Interviewer: How does a small helical binder grip a surface that mixes oily and aromatic side chains with charges and exposed backbone? That is the problem posed by this site on a DUF2267 domain-containing protein from unclassified Planctomycetota.

The target sequence is: MTTTGVRTFDQSVEITREWLQEVQEQMGLEDEQRAFRVTRAILQTLRDRLTVEEAAEFAAQLPMLLQGVFYHGWSPTGKPVKIRNRQEFLDRVAENLMREQDPEEACRVVFSVLKQKMTGGEIEDVKRILPEPIRNLWP

The starting minibinder, our first reference, is: DDIDEFIEMLEQALAALTAIKKIQAKKVKKAKKKGDKKKYKKAKKKLIKLIRQYQQLKRFLDAVVARRAQQ

Predicted starting complex, target first:
Amino acid sequence: MTTTGVRTFDQSVEITREWLQEVQEQMGLEDEQRAFRVTRAILQTLRDRLTVEEAAEFAAQLPMLLQGVFYHGWSPTGKPVKIRNRQEFLDRVAENLMREQDPEEACRVVFSVLKQKMTGGEIEDVKRILPEPIRNLWP
Amino acid sequence: DDIDEFIEMLEQALAALTAIKKIQAKKVKKAKKKGDKKKYKKAKKKLIKLIRQYQQLKRFLDAVVARRAQQ
């Protein structure tokens, strides 16, 4: 009987909750579920703007539960989605946010939390993967 | 919160990675056929990383399934 599988799941849940609690705190959100929806909106909008190869490279940097969220509903067909500039990206993010939530703030917060959890090498890799129009949202 | 939902998400993620691995495997074959050693090595490295990512996510899915069985 092995407990390694159960502990791996519990550890990933704990890591993911830490990420979401930081997003919640920085945006002043009422609960973790709202932080999850914001995080999902950012990850899935970015996912669709990346090439297939870039999407896989970016997802590898995420906790396992967030990798599941990142890929949920994703298909390699038609990727990258045409998003020409920063405002188009933010408009797509806004489609999945509550009306009072600021998509630019959401992006900056989620990216800040991602950066907090990465090593220096991983941070530079993410900066190179990010499409030029939205790279300035990365702190 | 819904462990069944997480299992479905992870199954879709594995399907996505399978699709990405197939695309990358074609790039490896193409680079090998052209004799481009530099592109072949780079493409193969990327394929190995994708296989590792798939295996890690599969082990995680197995852990989630085990968690569900425990309730």

Designer: It has to cover the nonpolar patches without leaving buried polar groups short of partners, and it brings two helices to the task. Every structure and outcome here is a computed prediction, unconfirmed by measurement.

Interviewer: What happens with the binder replacements L17F, F60L and A63T?

Designer: That candidate is far inferior by the score. In the reference, Leu17 on helix 1 touches target Tyr71. On helix 2, Ala63 meets target Gly5, and Phe60 covers target Thr8, Phe9, Ser12, Met64 and Leu65. Shrinking Phe60 may be costly, but the candidate has no reliable placement to inspect.

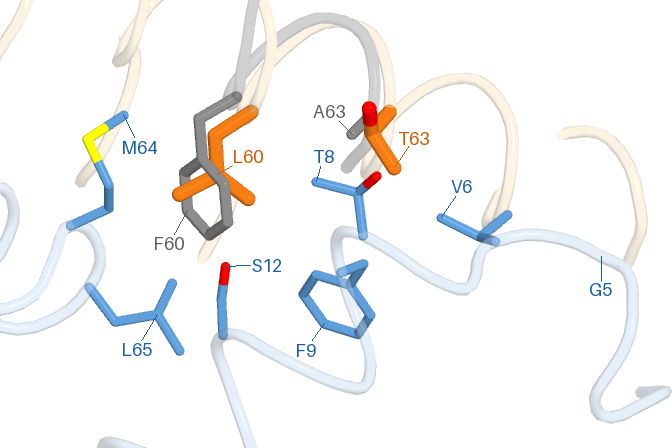
F60L and A63T near target Gly5, Phe9 and Met64, with old side chains gray, new ones orange and target residues blue. The close-ups each come from a single predicted structure, whose polar contacts are dashed; the description keeps to bonds found in a majority of the models.

Interviewer: And M9Y, A13E and F60Q?

Designer: Also far inferior. On helix 1, Tyr9 adds target Gly68 to methionine's contacts, and Glu13 hydrogen-bonds to that glycine's backbone. Gln60, however, keeps only target Thr8 and Met64. The gains apparently cannot replace broad aromatic packing.

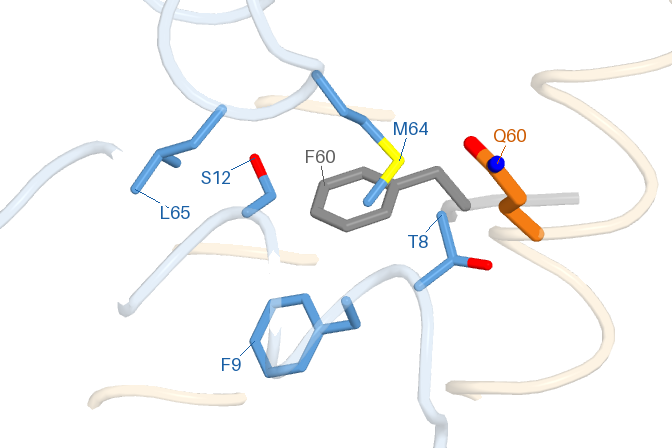
F60Q beside target Thr8, Phe9, Ser12, Met64 and Leu65.

Interviewer: How do I20D, L57Q and V64L fare?

Designer: They score as far inferior, with no dependable pose. Binder Ile20 normally nestles among target Val52, Ala56, Tyr71 and Trp74, while Leu57 grazes target Met64 and Val64 meets target Phe9. Burying aspartate's charge is a plausible cause, though it is not isolated.

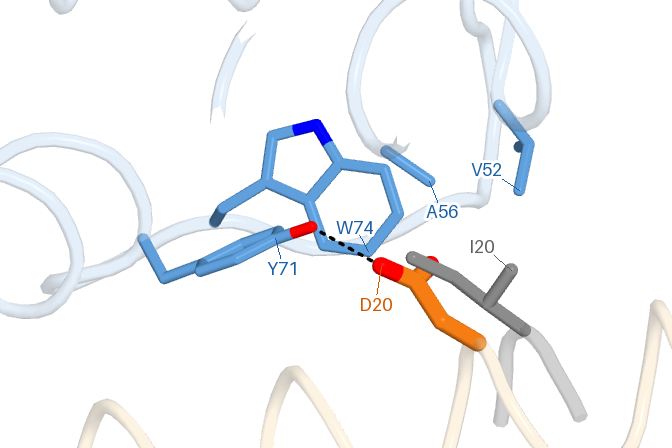
I20D among target Val52, Ala56, Tyr71 and Trp74.

Interviewer: What about F6Y alone?

Designer: The score is essentially level, so the reference stays. Either ring on helix 1 rests against target Leu65, and the added hydroxyl finds no evident partner.

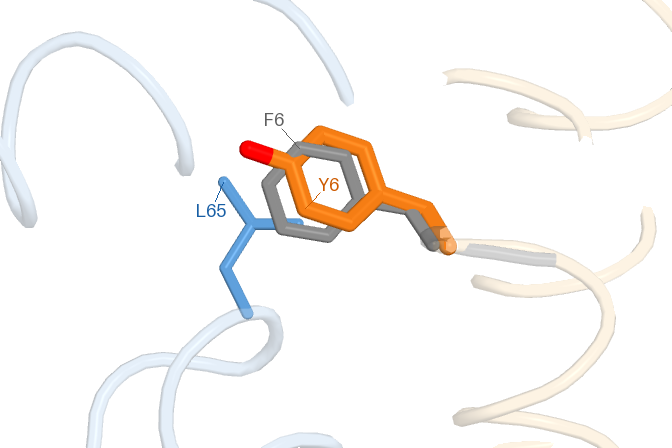
F6Y next to target Leu65.

Interviewer: Suppose the replacements are A19L, L57H and F60Y.

Designer: The result is inferior by the score. Binder Leu19 touches target Pro76 as alanine does, and His57 gains packing with target Met64 and a hydrogen bond to target Gln67. But Tyr60 retains only target Thr8 and Met64, so its hydroxyl may fit this patch poorly.

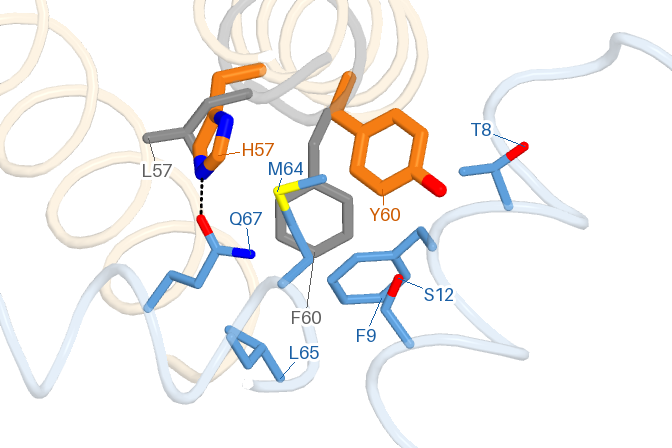
F60Y and L57H near target Thr8, Phe9, Met64 and Gln67.

Interviewer: What does M9L do by itself?

Designer: It roughly ties with the reference and is not kept. Leucine holds on to target His72 and trades target Val69 for Gly68, seemingly an even exchange between nonpolar side chains.

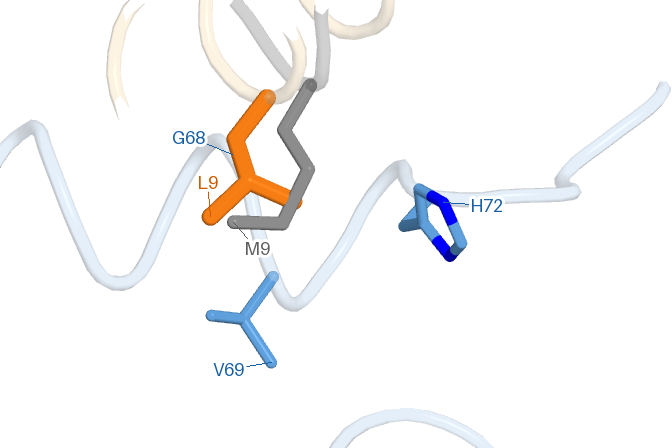
M9L beside target Gly68, Val69 and His72.

Interviewer: And the charge reversal R67E?

Designer: It is superior by the score and becomes the reference. Arg67 on helix 2 lies against target Phe9 and forms a salt bridge with target Asp10. Glutamate instead hydrogen-bonds to the backbone of target Arg7 and Thr8, and to the Thr8 side chain. Backbone NH groups at the start of a helix often welcome a carboxylate, which may explain the gain. Binder Ile3 also picks up target Thr4, Val6 and Phe9, although binder Phe60 loses some packing.

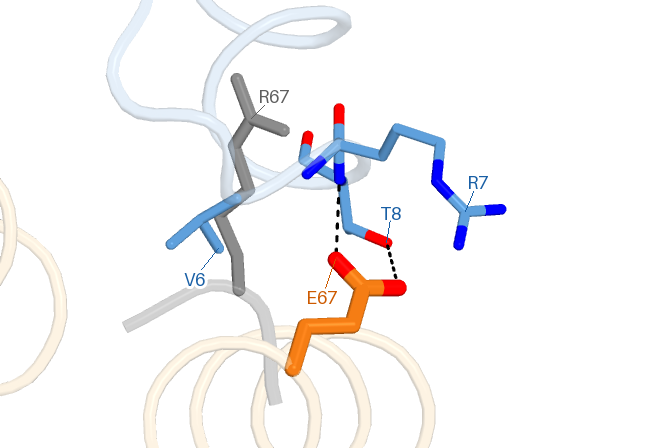
R67E near target Val6, Arg7 and Thr8, with the old binder laid onto the new pose.

Interviewer: From there, what about D2E, Q53W and L57F?

Designer: This candidate is superior, and all three carry forward. On helix 2, Trp53 spreads across target Ala56, Glu57 and Ala60, where glutamine offers a backbone hydrogen bond and less packing. Phe57 settles against target Met64 and Gln67, which leucine only brushes. Binder Glu2 makes no lasting contact. The larger rings may cover the surface better, but the credit cannot be divided.

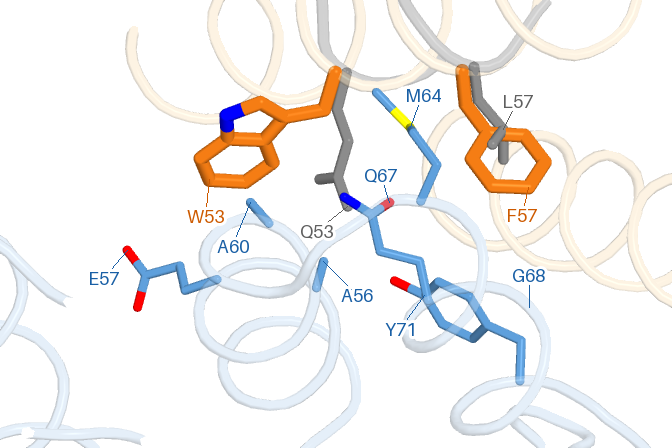
Q53W and L57F against target Ala56, Glu57, Ala60, Met64 and Gln67.

Interviewer: How does M9L do in this background?

Designer: Here it is inferior by the score. Both side chains reach target Gly68, Val69 and His72, so local contacts do not explain it. Elsewhere, binder Leu10, Phe60 and Ala63 lose contacts while binder Phe6 regains target Leu65, suggesting a subtle change in seating.

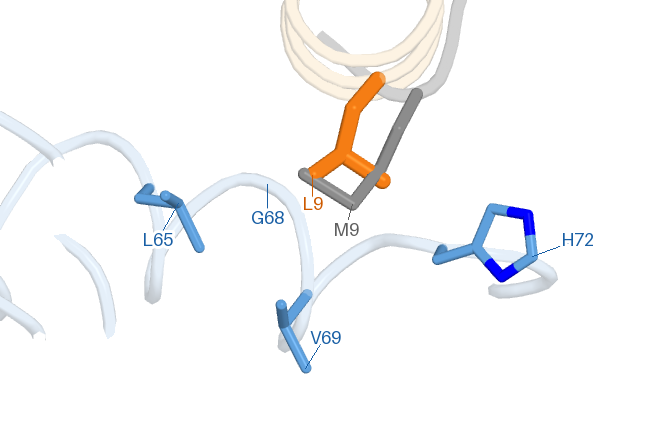
M9L with target Leu65, Gly68, Val69 and His72.

Interviewer: What comes of I3L, F6Y and A13L?

Designer: A far inferior candidate that cannot be placed with confidence. In the reference, binder Ile3 and Phe6 share target Phe9, and Ala13 sits against target Tyr71. F6Y alone is neutral in the starting design, so crowding at position 13 or reshaping at position 3 seems more suspect.

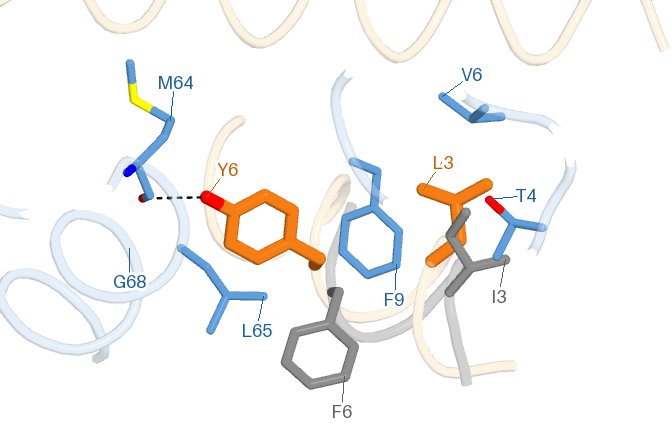
I3L and F6Y near target Thr4, Val6, Phe9 and Leu65.

Interviewer: And A19M, I23H and E67H?

Designer: By the score they are far inferior, and the pose is again uncertain. Binder Ala19 and Ile23 normally lie by target Pro76, where bulkier residues might not fit. Histidine also removes the carboxylate that binds the backbone of target Arg7 and Thr8. Either could matter.

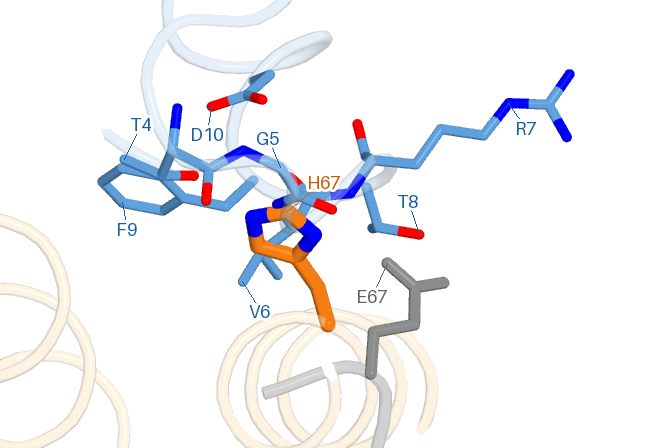
E67H near target Arg7 and Thr8, with the candidate laid onto the earlier design's pose.

Interviewer: What if M9L comes with A19E and W53R?

Designer: That combination is inferior. Binder Leu9 keeps methionine's partners, Glu19 leans on target Pro76, and Arg53 gives up target Ala56. The changes elsewhere match those of M9L alone on this reference, so the new charges need not be responsible.

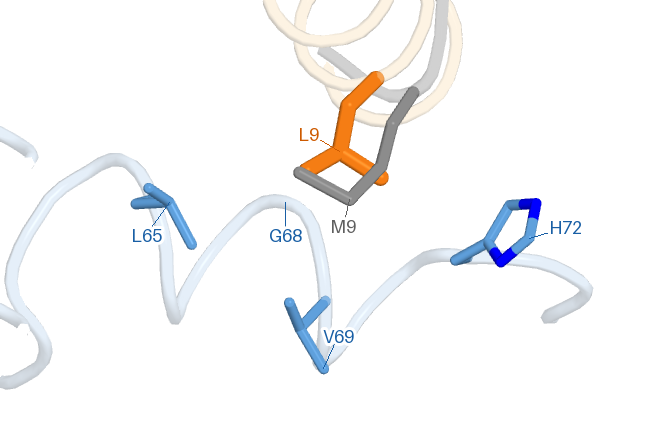
M9L facing target Leu65, Gly68, Val69 and His72.

Interviewer: How about F6W, L50H and Q56K?

Designer: The score rates this candidate superior, making it the reference. Where binder Phe6 touches only target Phe9, Trp6 also reaches target Met1, Phe36, Leu65 and Val69. On helix 2, Lys56 firms up a contact with target Met64, His50 stays marginal, and Phe60 recovers target Leu65. The broad indole plausibly fills a hydrophobic hollow, though no candidate tests it alone.

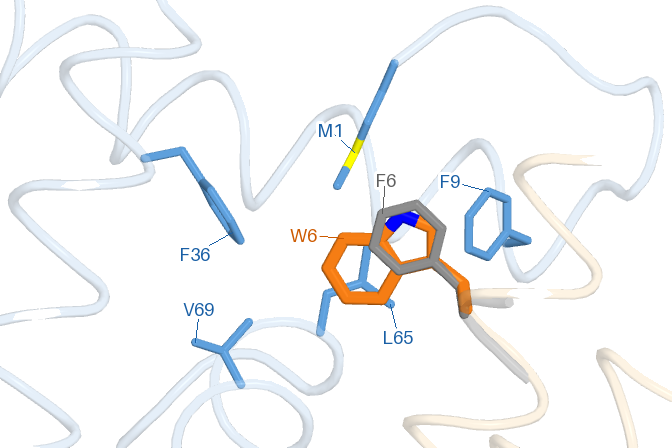
F6W among target Met1, Phe9, Phe36, Leu65 and Val69.

Interviewer: What follows from W6F, F60L and E67R?

Designer: A far inferior score. Binder Phe6 holds only target Phe9 and Leu65, Leu60 covers less than phenylalanine, and Arg67 forfeits glutamate's hydrogen bonds. The binder shifts and its Ile3 comes away, consistent with several anchors weakening together.

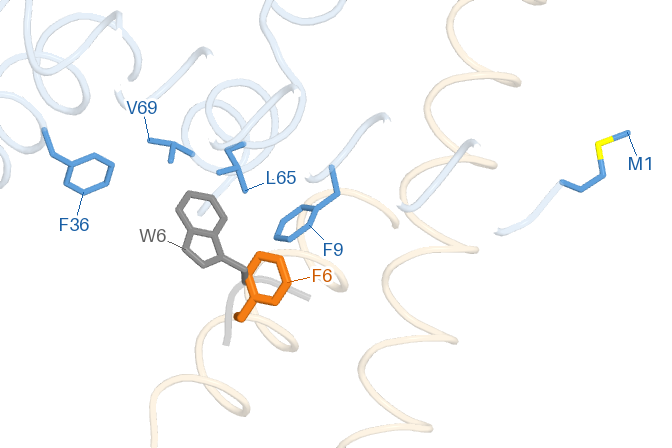
W6F with target Met1, Phe9, Phe36, Leu65 and Val69.

Interviewer: And W6F and F60L with F57Y instead?

Designer: This too is far inferior. Binder Phe6 again has a reduced footprint, Tyr57 loses target Met64, and Leu60 touches only that methionine. The pose moves even with binder Glu67 present, so glutamate apparently cannot compensate for the missing packing.

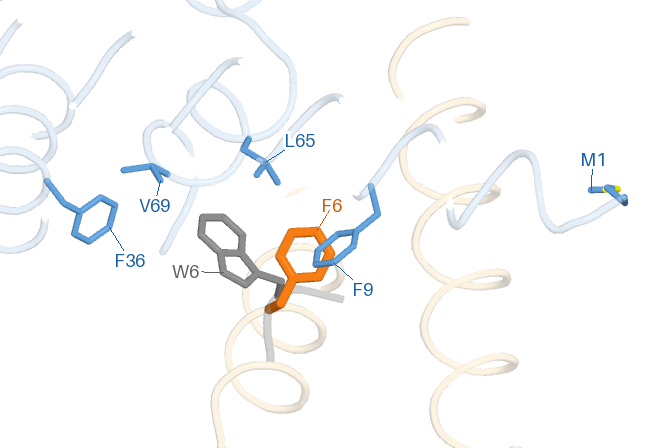
W6F beside target Met1, Phe9, Phe36, Leu65 and Val69.

Interviewer: Where do L17D, I20K and K46R land?

Designer: They are far inferior to the reference. Binder Asp17 lets go of target Tyr71. Lys20 hydrogen-bonds to that tyrosine but loses target Ala56, and Arg46 on helix 2 touches target Glu53 without lysine's salt bridge. Charges probably suit this nonpolar patch badly, since burial strips away their water.

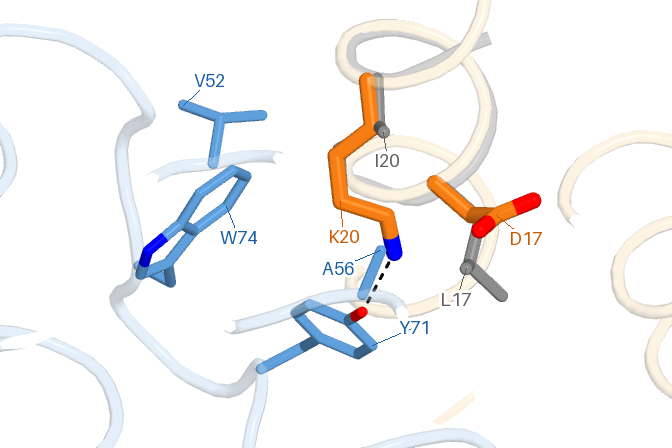
I20K and L17D near target Val52, Ala56, Tyr71 and Trp74.

Interviewer: What about L17F on its own?

Designer: It is comparable by the score, and leucine stays. Both residues lie against target Tyr71. That tolerance suggests F60L or A63T causes the trouble in the first candidate, although the background differs.

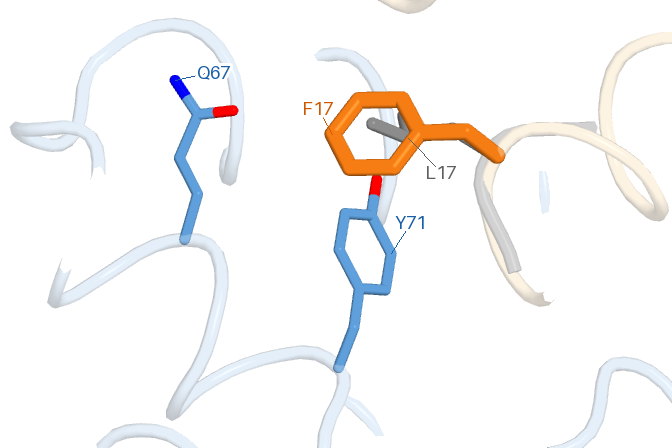
L17F beside target Gln67 and Tyr71.

Interviewer: And A13G, L17A and V64Y?

Designer: Together they prove far inferior. Trimming binder positions 13 and 17 removes most of their contact with target Tyr71, and glycine may loosen the helix. Binder Tyr64 keeps target Phe9 but loses target Thr8. Binder Ile3 and Trp6 also shed contacts, perhaps displaced by the larger ring.

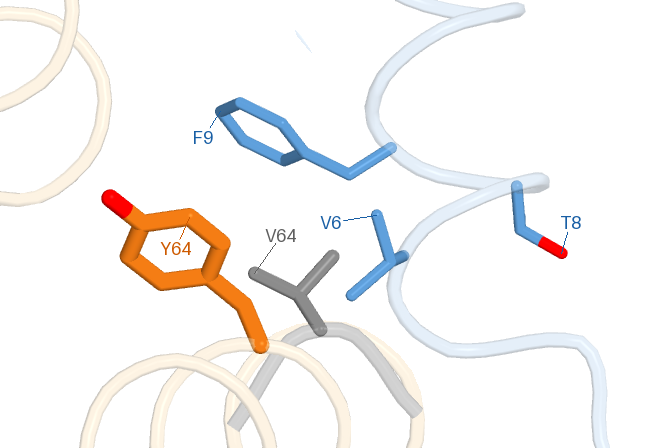
V64Y near target Val6, Thr8 and Phe9.

Interviewer: How do M9L, W53A and Y54V compare?

Designer: They are about even by the score, leaving the reference unchanged. Binder Leu9 loses target Val69, Ala53 only skims target Ala60, and position 54 has no stable contact either way. Trp53 therefore looks dispensable here, although a new hydrogen bond from binder Gln12 to target His72 may offset its loss.

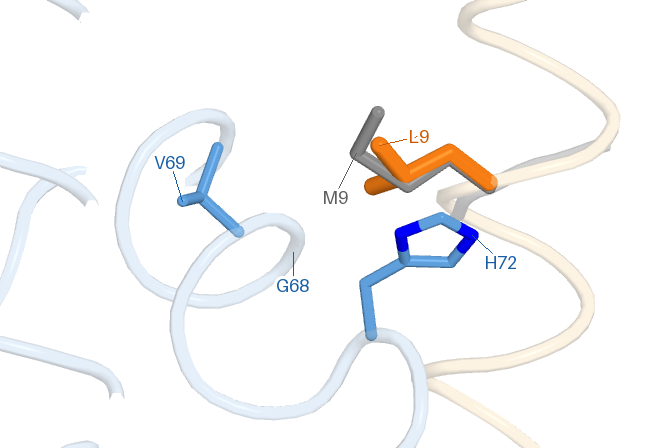
M9L against target Gly68, Val69 and His72.

Interviewer: Which design is best overall?

Designer: The one carrying D2E, F6W, L50H, Q53W, Q56K, L57F and R67E. It is far superior to the start by the score, and its interface is predicted with confidence.

Its sequence is: DEIDEWIEMLEQALAALTAIKKIQAKKVKKAKKKGDKKKYKKAKKKLIKHIRWYQKFKRFLDAVVAERAQQ

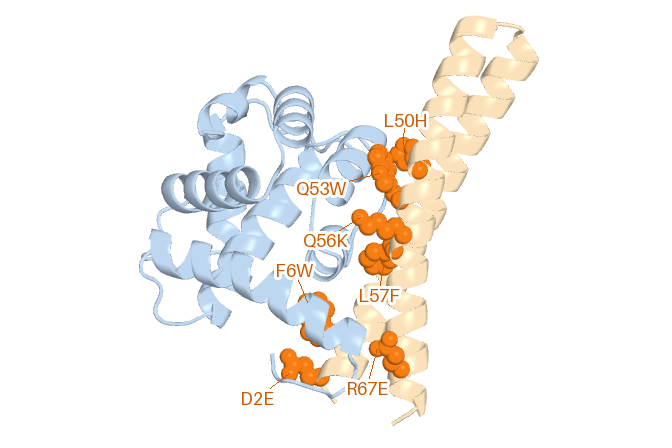
The final complex, with the target pale blue, the binder pale orange and side chains that differ from the start as orange spheres.

Interviewer: So what does this target want from a binder?

Designer: The predictions favor a long nonpolar face with a few well-placed polar contacts. On helix 1, that means Ile3 by target Val6 and Phe9, a broad aromatic at position 6 reaching target Phe36 and Leu65, and hydrophobic Ile20 against target Tyr71 and Trp74. Alanine at 13 and leucine or phenylalanine at 17 also cover that tyrosine. Methionine is the safer choice at 9, where leucine's effect depends on the background.

On helix 2, they favor Phe57 and Phe60 around target Met64, with Lys46 paired to target Glu53 and some freedom at position 53. Glu67, accepting hydrogen bonds from target Arg7 and Thr8, is the only gain traced to a single replacement. The changes to avoid are inferred from combined replacements: charges at binder positions 17 and 20, stripping the packing around target Tyr71, and trading binder Phe60 for something smaller or more polar.